The target was the flagellar assembly factor FliW, from Bacillota.

Target sequence: MIINSTRIGIIEVQEQELVHFPSGVVGLTDWQNAVVVPVPDLPLLNWLQFAHDPSAAFLLLDVQALYPDYRLEFAREQAQLGQDAKVYTIVKVPNGDFTQATTNLMAPIVIEPPASFSDKRQETSDPRRLAQQVILHDFNYPLRHPLFVEEAAC

Starting minibinder sequence: EEEEEEELEEVLEEILEELRERFAKYGEEGREALEDAEEKIRRQFESLKKKGKSRKQIVKVLRVVLENQVDLFAIQIEKEKKKIRPLQ

In silico complex, binder last:
């Protein structure tokens, strides 16, 4: 399968690499099929490139790498996915200025791990990675958490 | 209960005001998208009320919807700019 991206170019994707949001992303019901592509030289960041529109993508942060106390287990449970699911938060970079970047800690995206070759093959006819954006109601995580905290120098 | 209903309506109006502010920089180009986003937020609000969700739950869901609608529109605007200027 081929997915075009205005940011990445042409992406050749195997079906087991496809990410599927059964109900779409929150408020974006048509955003159902995507691929995760690493950002070159930035190991904590990935593109979530949607298949339906070459311009439709989110920048994702591997949230545990920067926030080790982030409640990954609650995100996975709320998404009804396994405890080995990957948890990401969407990053916004206003005007391309990374010093102003924020991430949405309130509404993580949870994605099944890449298929291990024994588990997925035996138990499902759908090889795709299930995903969901969930909203963590029991916590006070912010919608726009700065990646670069500008501390007042004391 | 009647005070709780009024508090929920205040939440909705606060979120709709934020949405309008976020779209204000786009002027008339953003008007139809703003109307569509407002309708989606209102529909989500009514659905959450019928399900008996708390004020805190409703606020969180509607703010996430707002963020994602702003992202959708930003993508649409960039596409329209490219279509208008292909012959430069």
């Amino acid at each position: 399968m081929i997915i075009n991206s205005t940011r990445i170019g042409i992406i050749e994707v195997q079906e087991q690499e496809l990410v599927h949001f059964p109900s779409g992303v929150v408020g974006l019901t048509d955003w159902q099929n995507a691929v995760v592509v690493p950002v070159p030289d930035l190991p904590l960041l990935n593109w979530l490139q949607f298949a339906h529109d070459p311009s439709a993508a989110f920048l994702l942060l591997d949230v545990q790498a920067l926030y080790p106390d982030y409640r990954l287990e609650f995100a996975r449970e709320q998404a009804q996915l396994g405890q080995d699911a990957k948890v990401y938060t969407i990053v916004k970079v206003p005007n391309g200025d990374f010093t102003q970047a924020t991430t949405n800690l309130m509404a993580p995206i949870v994605i099944e791990p890449p298929a291990s070759f024994s588990d997925k093959r035996q138990e499902t006819s759908d090889p795709r990675r299930l995903a969901q954006q969930v909203i963590l109601h029991d916590f006070n995580y912010p919608l726009r958490h700065p990646l670069f905290v500008e501390e007042a120098a004391c | 209960e009647e005070e709780e209903e009024e508090e929920l309506e205040e939440v909705l109006e606060e979120i709709l005001e934020e949405l309008r502010e976020r779209f204000a920089k786009y002027g008339e180009e953003g008007r139809e998208a703003l109307e569509d986003a407002e309708e989606k937020i209102r529909r989500q609000f009514e659905s959450l009320k019928k399900k008996g969700k708390s004020r805190k739950q409703i606020v969180k869901v509607l703010r996430v919807v707002l963020e994602n609608q702003v992202d959708l529109f930003a993508i649409q605007i960039e596409k329209e700019k490219k279509k208008i200027r292909p012959l430069q």

Nothing was measured in a lab: every structure was computed, and each effect was called from a model's assessment of the interface.

The first step made two swaps in the binder's third helix, K60W and N68Y, and the result was predicted to bind far worse. K60 had rested against the target's M106 and H137 and made hydrogen bonds to the backbone at H137 and F139. N68 had lain against the target's L28, bonding to Q133 and the backbone of V26. With two large rings in their place, the model could not settle on a binding arrangement, and the blame could not be divided between them. The starting sequence remained the working design.

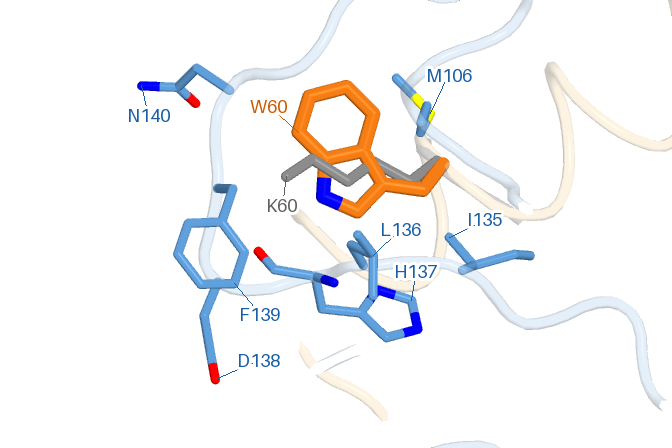
K60W, overlaid on the earlier pose near the target's M106, H137 and F139, with the old side chain gray, the new one orange and target residues blue. In every panel, a dashed line is a polar contact in that particular model; some don't hold up in repeat predictions, and the text doesn't count them.

The next step tried K60Y alone, and the predicted effect was strongly negative. Tyrosine kept the contacts with the target's M106 and H137 and even reached I135, but the hydrogen bond to the F139 backbone disappeared. Farther along the helix, the binder's D71 came away from the target's F58, and I75 from W31. A slim, flexible lysine probably met these backbone groups in a way that a rigid ring could not.

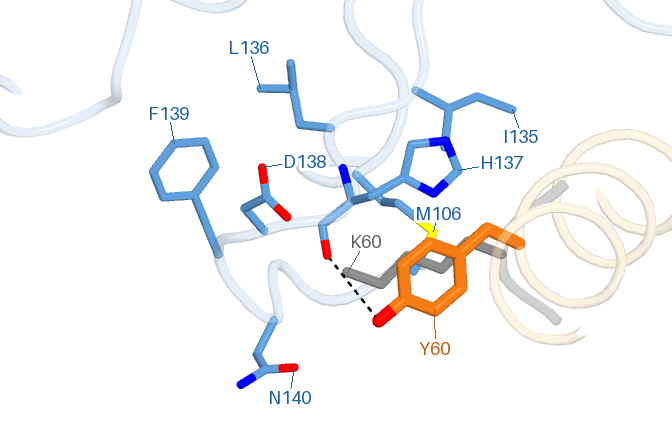
K60Y beside the target's M106, I135, H137 and F139.

Then came R22E, in the first helix, with I75Y, in the third. Predicted binding was essentially unchanged. The binder's R22 had sat near two like charges, the target's K92 and R144, and glutamate formed a salt bridge with R144. I75 had nestled against the target's W31, S55 and A56, whereas tyrosine lay against W47 and L59 and made hydrogen bonds involving R7 and V91. The binder shifted, losing the bond from its Q69 to the target's G27 and the salt bridge from its K79 to D53. Gains and losses may have cancelled, and neither swap was kept.

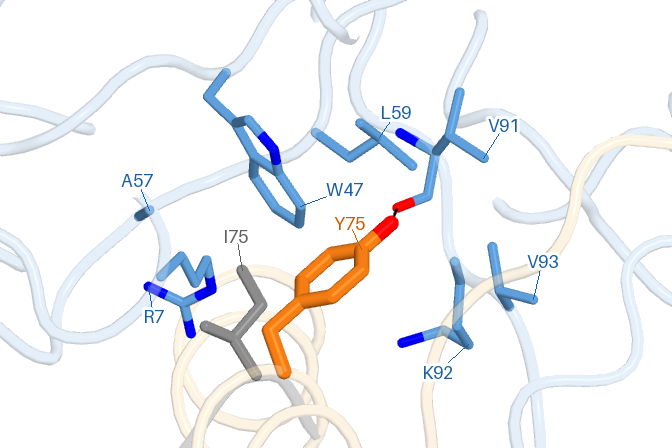
I75Y near the target's R7, W47, L59 and V91, with the old binder overlaid on the new pose.

With E67K and I75V, both in the third helix, the binder was predicted to bind much worse. E67 had formed salt bridges with the target's K92 and R144. Lysine still touched L143, but it lost both bridges and brought a positive charge to a positive patch. The shorter valine gave up isoleucine's contacts and only grazed the target's R7. The charge reversal was a plausible culprit, though either swap could have contributed.

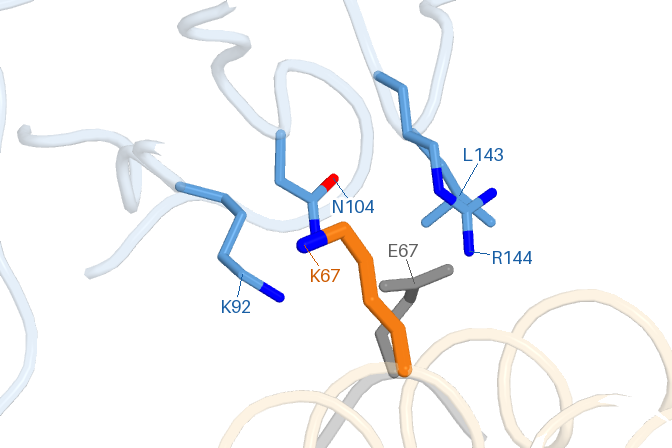
E67K among the target's K92, N104, L143 and R144.

A step with N68V alone had a large negative predicted effect. The model no longer placed the binder reliably. Valine is close to asparagine in size, but its side chain cannot make hydrogen bonds, which suggested that the links to the target's V26 backbone and Q133 mattered.

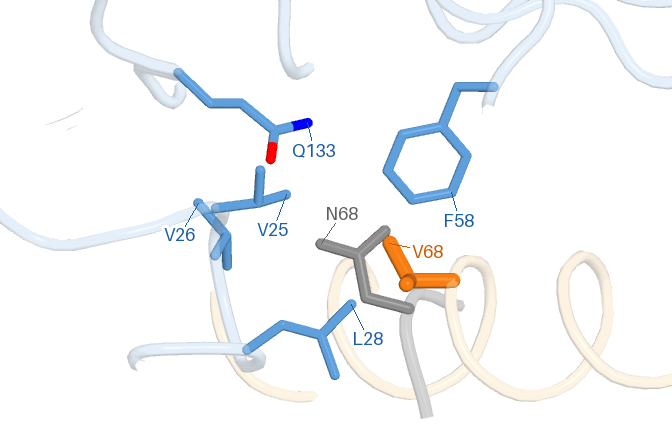
N68V near the target's V26, L28 and Q133.

L87F, in the binder's C-terminal tail, made no real difference to predicted binding. Neither leucine nor phenylalanine held a lasting contact with the target, and the swap was dropped.

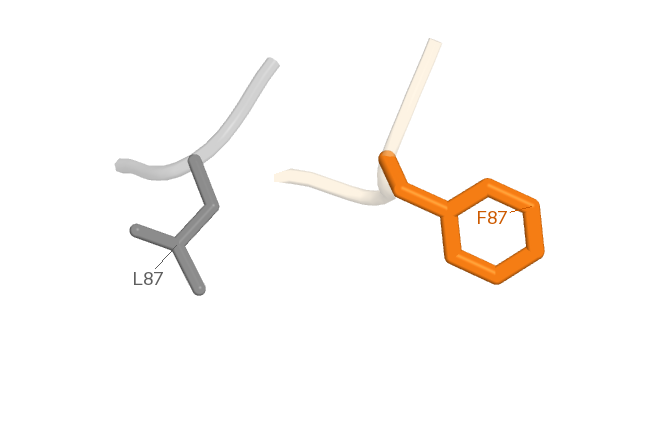
L87F, with the old binder overlaid on the new pose and no target residue close enough to draw.

For R63E, in the third helix, the predicted effect was neutral. Arginine had leaned on the target's L143, while glutamate merely brushed L143 and M106. Since even a reversed charge was tolerated, this position seemed to contribute little. The working design stayed as it was.

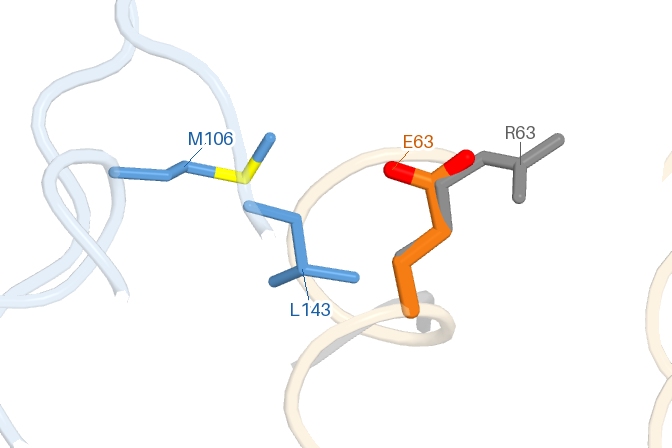
R63E beside the target's M106 and L143.

The following step, N68D, was predicted to bind far worse, and again no dependable arrangement emerged. Aspartate has nearly the shape of asparagine, but it carries a charge and lacks the amide's ability to donate hydrogen bonds. Taken with the valine result, this implied that the site by the target's V26, L28 and Q133 called for a neutral side chain able to donate one.

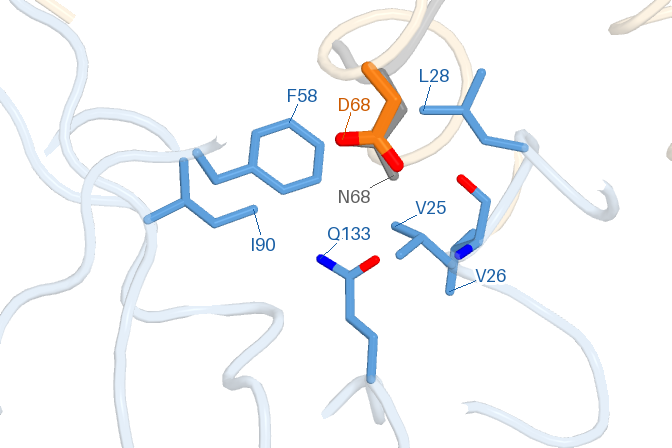
N68D near the target's V26, L28, F58 and Q133.

I75Q on its own had a negative predicted effect. Glutamine made a hydrogen bond to the target's R7 but abandoned W31, S55 and A56, and the binder's K79 lost its salt bridge to D53. One new polar contact apparently did not repay those losses, and isoleucine stayed.

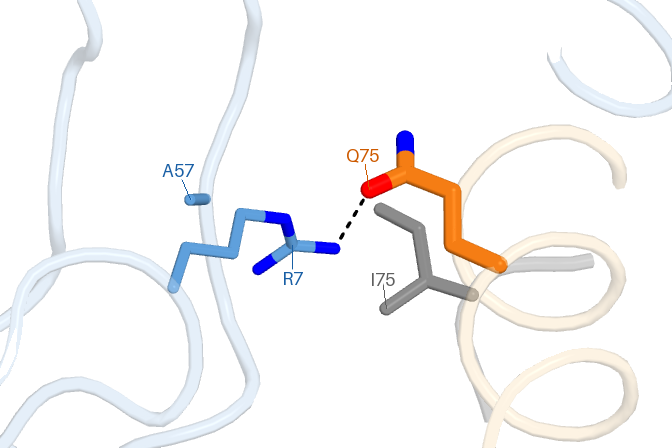
I75Q near the target's R7 and A57, with the old binder overlaid on the new pose.

After V61I, also in the third helix, the binder was predicted to bind about as well as before. Valine had touched the target's I135, and isoleucine touched both I135 and H137. There seemed to be room for the extra carbon but little reward, so valine was retained.

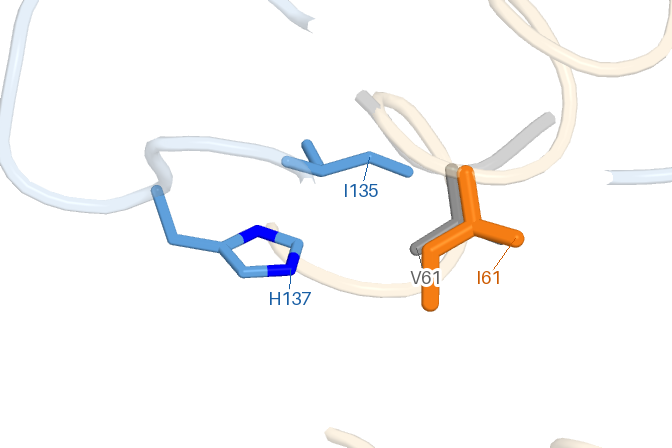
V61I beside the target's I135 and H137.

Another step paired R22S with K79R, and this variant was predicted to bind worse. Serine removed the binder's positive charge near the target's K92 and R144 but made no lasting contact itself. At position 79, lysine's salt bridge to the target's D53 gave way to an arginine that scarcely reached T6, and the binder shifted. Arginine's unchanged charge had not preserved the bridge, although the loss in predicted binding could not be pinned on either swap.

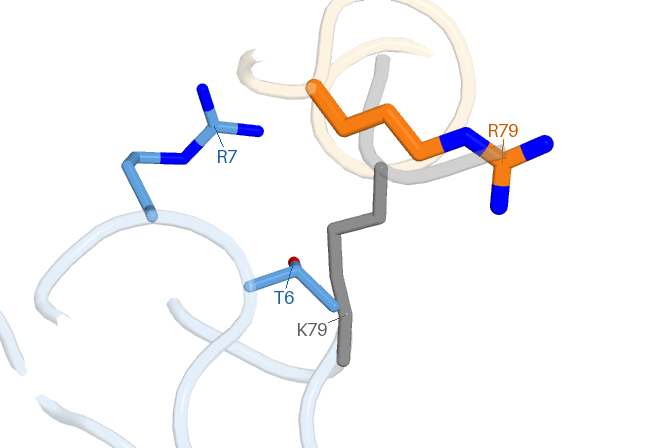
K79R near the target's T6 and R7, with the old binder overlaid on the new pose.

The swap I75M was predicted to bind better. Methionine kept isoleucine's contacts with the target's W31 and A56 and traded S55 for F58. Its longer, unbranched, nonpolar chain probably fitted against those aromatic rings more comfortably, whereas tyrosine, valine and glutamine had all left this patch. This became the working design.

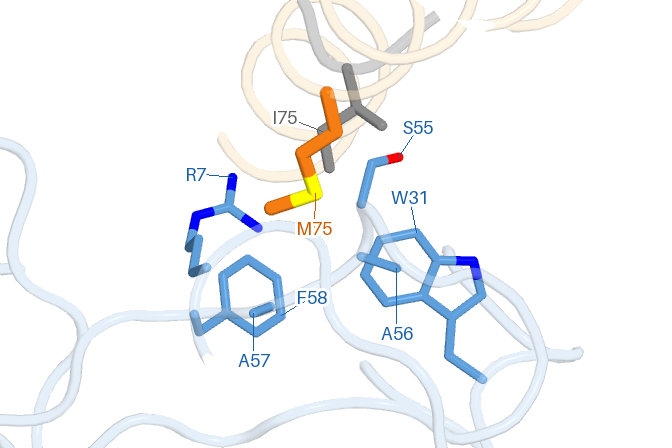
I75M among the target's W31, S55, A56 and F58.

On that background came R63L and L72D, both in the third helix, and the predicted effect was positive. Leucine at 63 only skimmed the target's L143, where arginine had rested more fully. Aspartate at 72 lay against the target's L28 and W31, just as leucine had. Elsewhere, the binder's Q76 gained a hydrogen bond to D53, K79 met S55 and E18 picked up its salt bridge to R144 again, while D71 left F58. The swapped residues' own contacts did not explain the gain, and neither could be credited alone. Both joined M75 in the working design.

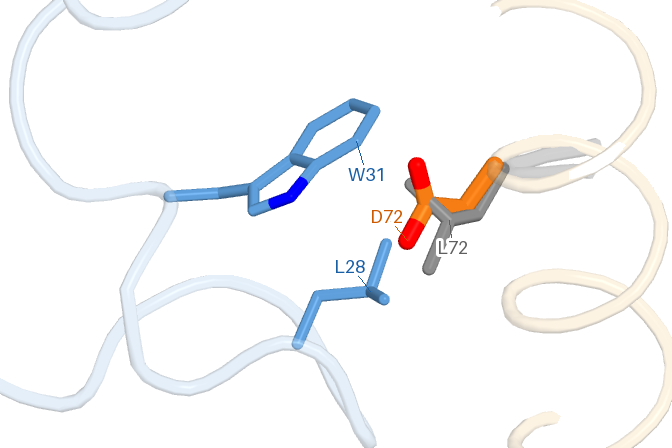
L72D beside the target's L28 and W31.

L87F was then tried on this new background, and predicted binding held level. The tail again stayed clear of the target. A hydrogen bond involving backbone appeared between the binder's M75 and the target's S55, without evident benefit, and the swap was not kept.

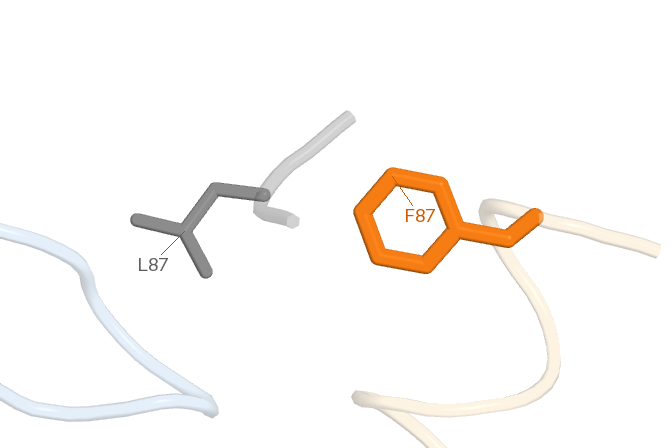
L87F, with the old binder overlaid on the new pose and no target residue within drawing range.

The loop swaps S54N and Q88P together had no appreciable predicted effect. Neither binder position engaged the target consistently, before or after, and both swaps were set aside.

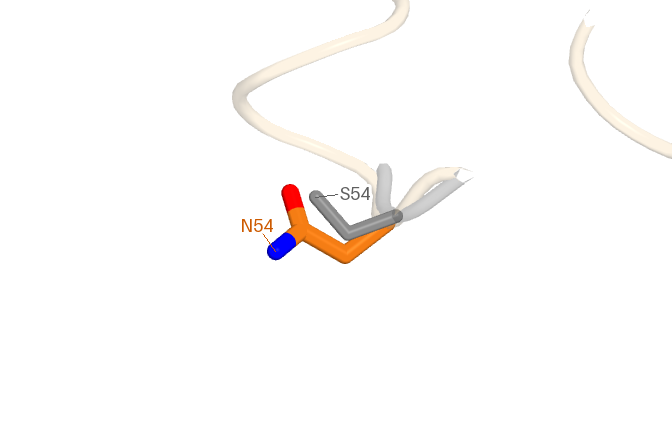
S54N, with no target residue near enough to be shown.

The best design overall therefore carried R63L, L72D and I75M. It was predicted to bind far better than the start, with a confidently modelled interface.

Final sequence: EEEEEEELEEVLEEILEELRERFAKYGEEGREALEDAEEKIRRQFESLKKKGKSRKQIVKVLLVVLENQVDDFAMQIEKEKKKIRPLQ

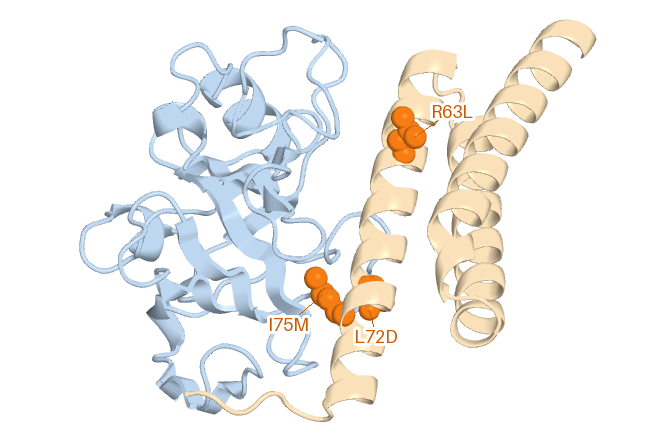
The whole final complex, with the target pale blue, the binder pale orange and the side chains that differ from the start as orange spheres.

For FliW, the predictions favored a binder that held on mainly through one helix. They favored lysine at binder position 60, bonding to the target's backbone at H137 and F139, and asparagine at 68, bonding to V26 and Q133. At 75 they favored a flexible, nonpolar methionine against W31, A56 and F58. Leucine at 63 and aspartate at 72 were supported only as a pair.

Around these, the best model placed the binder's valines 61, 64 and 65 against the target's V26, G27, A107 and I135, though only 61 was varied. Opposite charges completed the fit: the binder's E18, E67 and D71 faced the target's K92 and R144, E78 faced R7, and K79 faced D53.

The predictions argued against an aromatic ring at 60, valine or aspartate at 68, and glutamine at 75. Less firmly, because those swaps came in pairs, they cautioned against a positive charge at 67 and arginine at 79. The swaps tried in loops away from the target offered no predicted gain.